Mutating a minibinder against a bacterial TetR/AcrR regulator

The starting design is a 65-residue minibinder, two helices joined by a loop, which the modelling cannot seat anywhere on the target with confidence. The target is a bacterial transcriptional regulator of the TetR/AcrR family.

Target: MEKPSELPRLHEFFLSMTRRSFAELGVGDTEVVGYVAALMTDFTRADRLYAMRQAGSATDSVVQMRLATCERPRDAGALERTRALRKYVADYALFMSGLFRTHVERRGALGYYMQEGQRSYRAVSEMDVTLYRTGFLFFQELSKNFEFYSGALDYMRKAYFAPQPVGDSPFATFLRQVEGWITDGLSDN

Starting binder: MSERERRLREIREDLEDWGAMYDQSYKVYGAMLRDPGISREEAERRFRDQADFIEEKVEEVLRRL

All structures and changes in binding here are computed, not measured. Every mutation is made in the binder, and each mutant is compared with the template, the best design up to that point.

1. True or false: changing leucine 15 to methionine, in the first helix, would favor binding. Leu15 has no dependable contacts. Prediction: False; it would disfavor binding. The more flexible side chain leaves the binder unplaced, so no contact explains the loss.

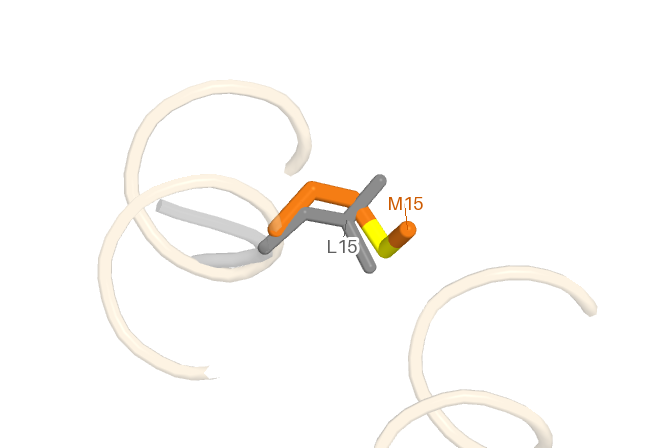
Leucine 15 to methionine, old binder laid onto the new pose, with the old side chain gray and the new orange; target residues, blue in close-ups, are too distant to appear. The close-ups each come from a single predicted structure, whose polar contacts are dashed; some don't hold up in repeat predictions, and the text doesn't count them.

2. Is the effect on affinity of isoleucine 11 to leucine with glutamine 24 to aspartate positive, negative, or null? Neither first-helix residue has a known partner. Prediction: Negative. The binder remains unsettled, and the two effects cannot be separated.

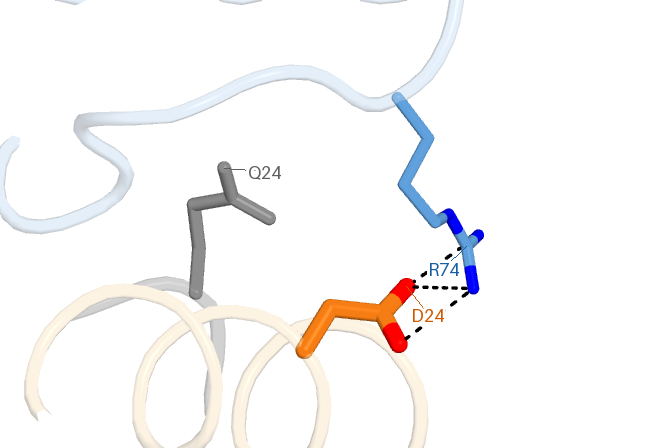
Glutamine 24 to aspartate with target Arg74, old binder laid onto the new pose.

3. Tighter or looser binding after glutamate 13 to glutamine and methionine 32 to glutamine? Both lie in the first helix, without established contacts. Prediction: Looser. A charge and a hydrophobic side chain are gone, but no reliable pose shows which matters.

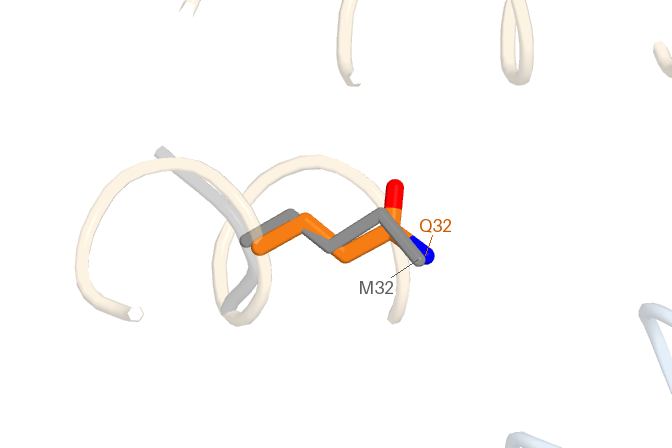
Methionine 32 to glutamine, old binder laid onto the new pose, with no target residue in range.

4. True or false: tyrosine 26 to alanine with arginine 34 to histidine would favor binding. These first-helix residues also lack defined partners. Prediction: False; binding would weaken. Shortening both gives no settled interface from which to read a cause.

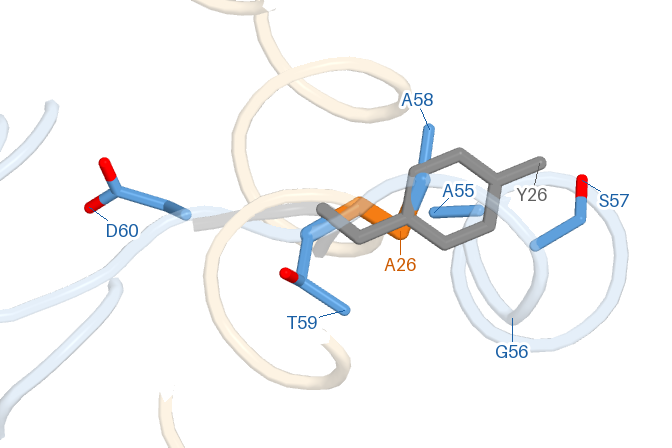
Tyrosine 26 to alanine with target Ala55 through Asp60, old binder laid onto the new pose.

5. Does tyrosine 22 to tryptophan, midway along the still unplaced first helix, have a positive, negative, or null effect? Prediction: Negative. The larger ring fails to anchor the binder.

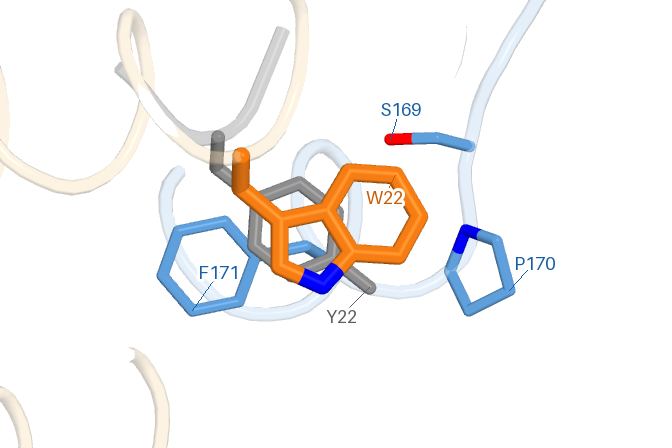
Tyrosine 22 to tryptophan with target Ser169, Pro170 and Phe171.

6. Tighter or looser after lysine 27 to methionine? Lys27, in the first helix, has no assignable partner. Prediction: Tighter, and this mutant becomes the template. The binder now has a definite pose, with Met27 against the target's Phe161. An uncharged chain probably suits that ring better, and losing the positive charge may help near target Arg157.

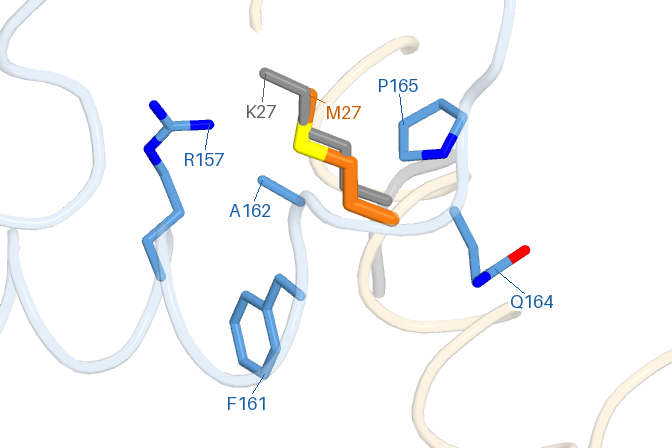
Lysine 27 to methionine with target residues including Arg157 and Phe161.

7. True or false: glutamine 24 to phenylalanine with glutamate 42 to aspartate would favor binding. Gln24 rests on target Leu99 and Phe100; Glu42, in the second helix, pairs with target Arg9 but lies near the like-charged Glu6. Prediction: True, and both mutations are kept. Phe24 retains those neighbors and adds target Thr44, Arg157 and Phe161. Asp42 trades both charge interactions for contact with target Leu7, which binder Met32 also reaches, while binder Arg45 and Arg46 lose salt bridges. Filling a largely hydrophobic pocket with a ring plausibly helps, though neither mutation is tested alone.

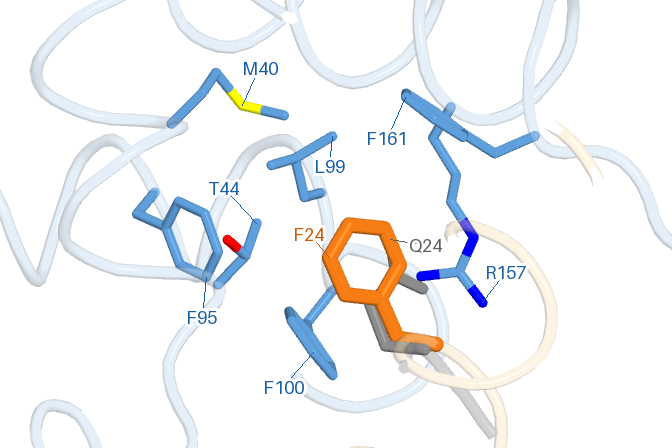
Glutamine 24 to phenylalanine with target residues including Phe95, Leu99, Phe100 and Phe161.

8. Positive, negative, or null: leucine 15 to tyrosine with tyrosine 22 to lysine? Leu15 grazes target Leu175, Val178 and Ile182, and Tyr22 lies against target Phe171. Prediction: Strongly negative. The binder loses its defined pose. Added bulk at 15 and a charge replacing the ring at 22 could each disrupt this hydrophobic stretch.

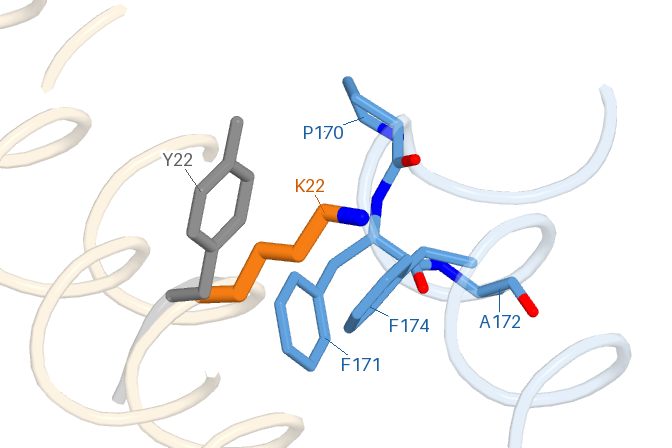
Tyrosine 22 to lysine with target Pro170, Phe171, Ala172 and Phe174, mutant laid onto the earlier pose.

9. Tighter or looser after alanine 20 to methionine and methionine 32 to glutamate? Ala20 sits against target Phe100 and His103, and Met32 against target Leu7 and Phe13. Prediction: Much looser. Met20 adds target Met96, but Glu32 only brushes target Leu10 and Phe13, and binder Phe24 shifts away from target Arg157 and Phe161. A carboxylate on a greasy patch, crowding at 20, or both may be responsible.

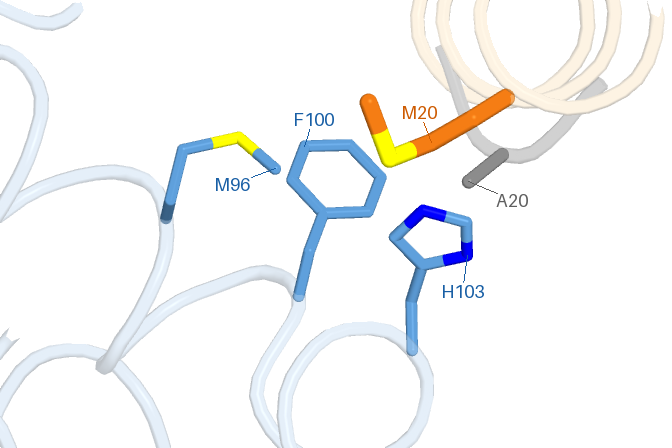
Alanine 20 to methionine with target Met96, Phe100 and His103.

10. True or false: tyrosine 22 to tryptophan with phenylalanine 53 to leucine would favor binding. Tyr22 touches target Phe171, while Phe53, in the second helix, covers target Ala46, Asp47 and Tyr50. Prediction: False; it would disfavor binding. Trp22 keeps Phe171, but Leu53 falls short of Tyr50. That lost aromatic contact may count, although tryptophan also fared poorly in mutant 5.

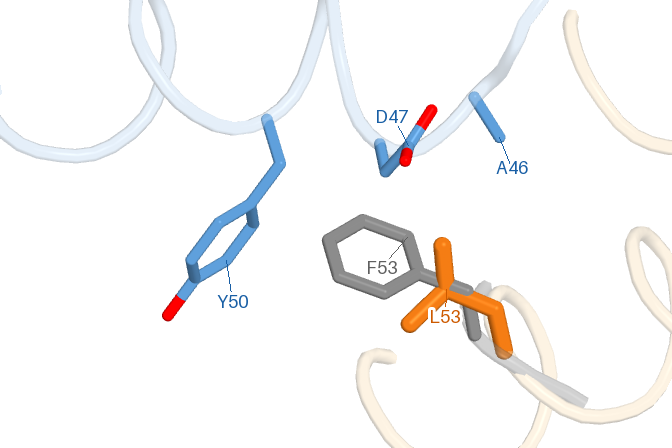
Phenylalanine 53 to leucine with target Ala46, Asp47 and Tyr50.

11. Is the effect of tyrosine 22 to lysine with aspartate 52 to serine positive, negative, or null? Tyr22 meets target Phe171; Asp52, in the second helix, makes no lasting contact. Prediction: Strongly negative. Neither new residue holds on to the target, and binder Glu13 and Glu16 lose their bonds to target Arg107. Both mutants with Lys22 fall steeply, suggesting that the ring matters, though Ser52 could contribute.

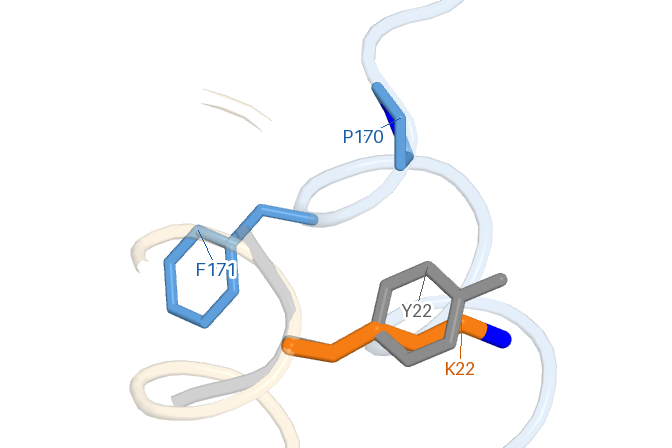
Tyrosine 22 to lysine with target Pro170 and Phe171.

12. Tighter or looser after arginine 12 to histidine and valine 58 to proline? Arg12 leans on target Ile182, and Val58 on target Phe171. Prediction: Much looser, with no dependable pose left. Proline cannot donate a backbone hydrogen bond and may distort the second helix; the share due to His12 is unknown.

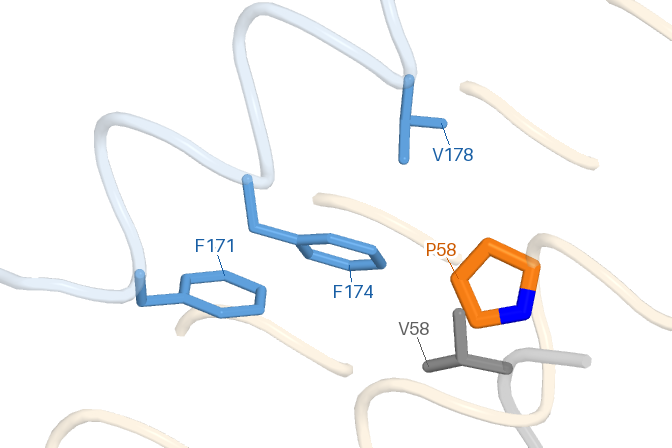
Valine 58 to proline with target Phe171, Phe174 and Val178.

13. True or false: leucine 8 to tryptophan with methionine 32 to tryptophan would favor binding. Leu8 contacts target Leu186, and Met32 target Leu7 and Phe13. Prediction: False; it would strongly disfavor binding. The binder can no longer be placed reliably. Rigid double rings near both ends of the first helix may be too bulky, even for hydrophobic sites.

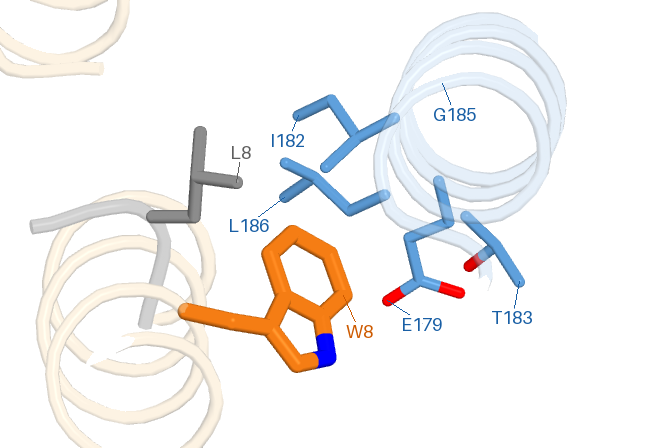
Leucine 8 to tryptophan with target residues including Ile182, Thr183 and Leu186.

14. Positive, negative, or null: arginine 12 to leucine with methionine 27 to glutamine? Arg12 touches target Ile182, and Met27 lies along target Phe161, Ala162 and Pro163. Prediction: Positive, giving a new template. Leu12 rests against target Glu179. Gln27 keeps Phe161, reaches target Gln164 and hydrogen-bonds to target Arg157. Binder Arg9, Tyr22 and Leu62 also gain contacts, so credit is uncertain. Still, methionine and glutamine both appear in improved mutants, suggesting that position 27 suits a neutral chain, polar or not.

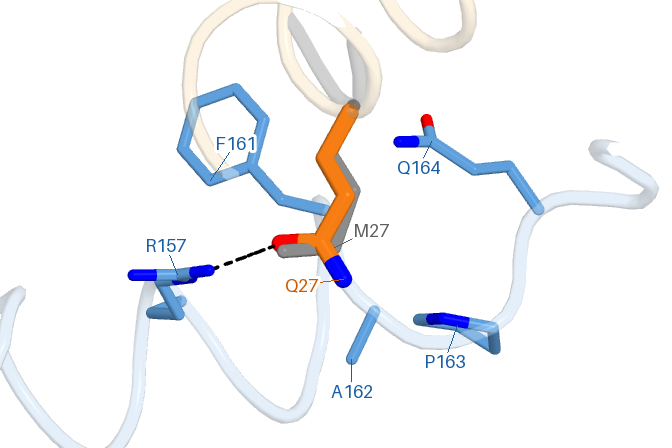
Methionine 27 to glutamine with target residues including Arg157, Phe161 and Gln164.

15. Tighter or looser after glycine 30 to valine and glutamine 50 to glutamate? Gly30 skims target Gln164, while Gln50, in the second helix, hydrogen-bonds to the backbone of target Ala46. Prediction: Neither, really, and the template stands. Val30 finds no steady partner and Glu50 keeps the backbone bond, so the interface seems little changed.

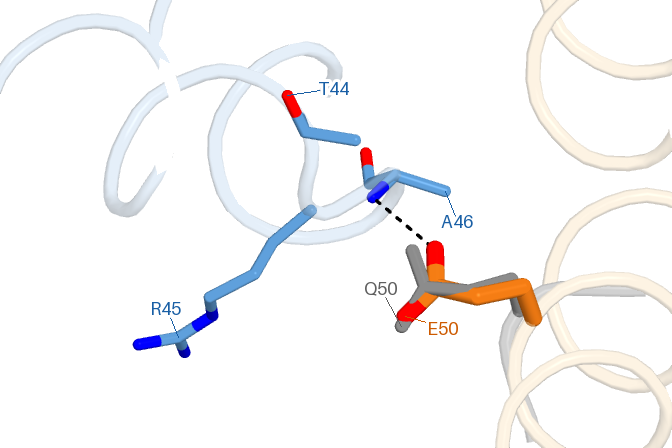
Glutamine 50 to glutamate with target Thr44, Arg45 and Ala46.

16. True or false: aspartate 14 to glutamate would favor binding. Asp14 forms a salt bridge with target Arg53. Prediction: False; binding would be essentially unaffected, and the mutation is not kept. The longer Glu14 only glances off Arg53, while binder Phe24 regains target Phe161. The bridge may be worth little, or its loss may be offset.

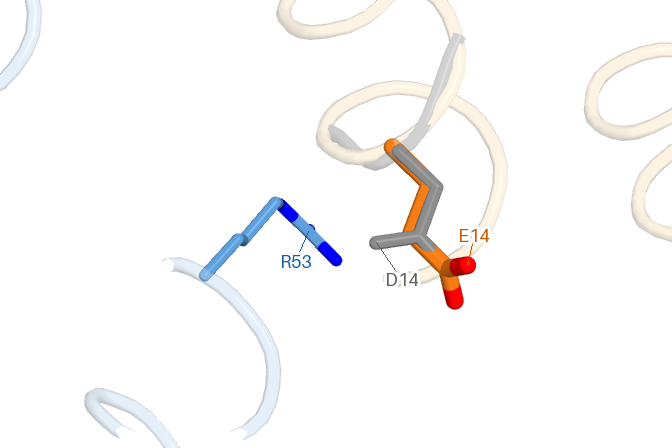
Aspartate 14 to glutamate with target Arg53.

17. Is the effect of aspartate 14 to glutamate with tryptophan 18 to leucine positive, negative, or null? Asp14 pairs with target Arg53, and Trp18 lies on target Tyr50. Prediction: Positive, and both enter the template. Leu18 keeps Tyr50, which now also hydrogen-bonds to Glu14 and touches binder Met21; Glu14 rests on Arg53 too. Since Glu14 alone makes little difference, the gain points to Leu18, alone or in concert with it. The smaller side chain probably lets its neighbors close around Tyr50.

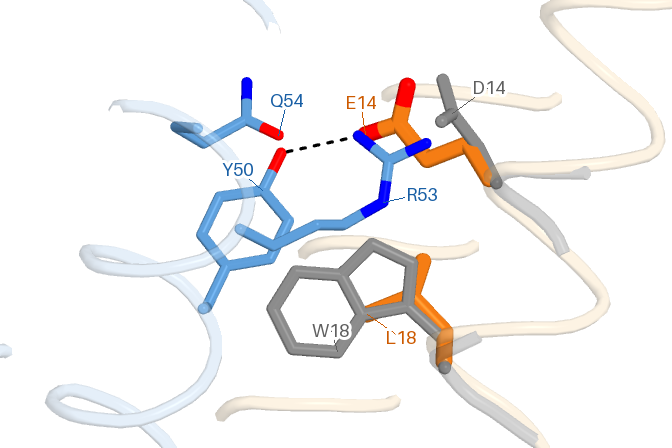
Aspartate 14 to glutamate and tryptophan 18 to leucine with target Tyr50, Arg53 and Gln54.

18. Tighter or looser after isoleucine 38 to phenylalanine and valine 58 to phenylalanine? Ile38, in the loop, touches target Phe13, and Val58 target Phe171 and Leu175. Prediction: Neither, really, so the template stays. Phe38 adds target Arg9 and Leu10, and Phe58 adds target Phe174. Why the broader contact brings no clear gain is not apparent.

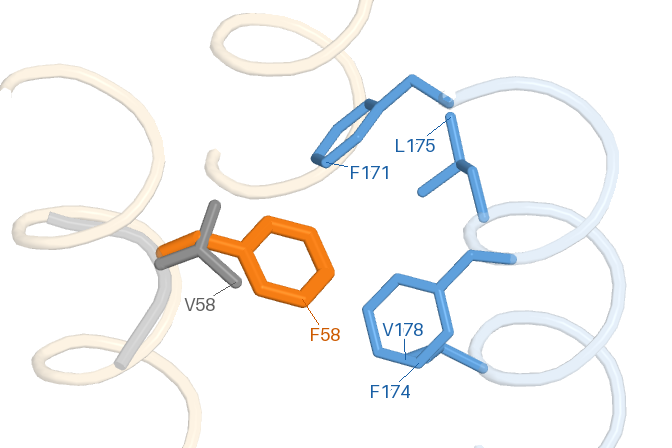
Valine 58 to phenylalanine with target Phe171, Phe174, Leu175 and Val178.

The best design is mutant 17, with a confidently modelled interface and far better predicted binding than the start. It carries Leu12, Glu14, Leu18, Phe24, Gln27 and Asp42.

Final binder: MSERERRLREILEELEDLGAMYDFSYQVYGAMLRDPGISREDAERRFRDQADFIEEKVEEVLRRL

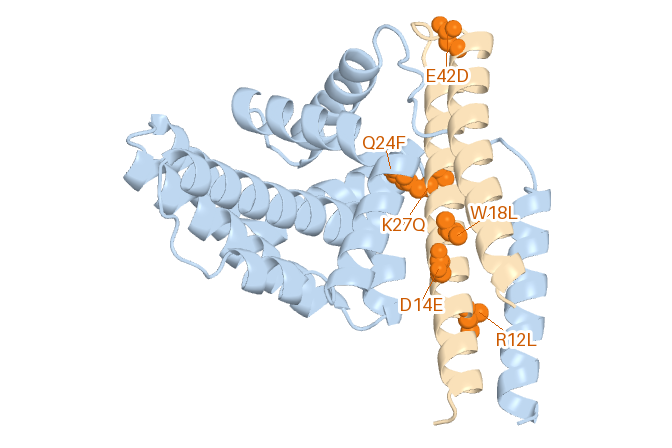
The final complex, target pale blue and binder pale orange, with side chains that differ from the start as orange spheres.

For this target, the predictions favor a long first helix with hydrophobic anchors and polar partners between them. Binder position 24 suits an aromatic ring among target Phe95, Leu99 and Phe100, and position 27 a neutral chain beside target Phe161 and Arg157. Tyr22 on target Phe171, Met32 on target Leu7 and Phe13, and Leu8, Leu12 and Leu15 along the target's last helix appear worth keeping. Target Tyr50 is best served by binder Leu18, Glu14, Met21 and Phe53, while binder Glu16 and Asp17, never mutated, supply acidic partners for target Arg107.

The predictions argue against lysine at binder position 27 and tryptophan at 22. With less certainty, since these come in pairs, they disfavor lysine at 22, glutamate at 32, extra bulk at 8, 15, 20 or 32, leucine at 53, and proline within the second helix.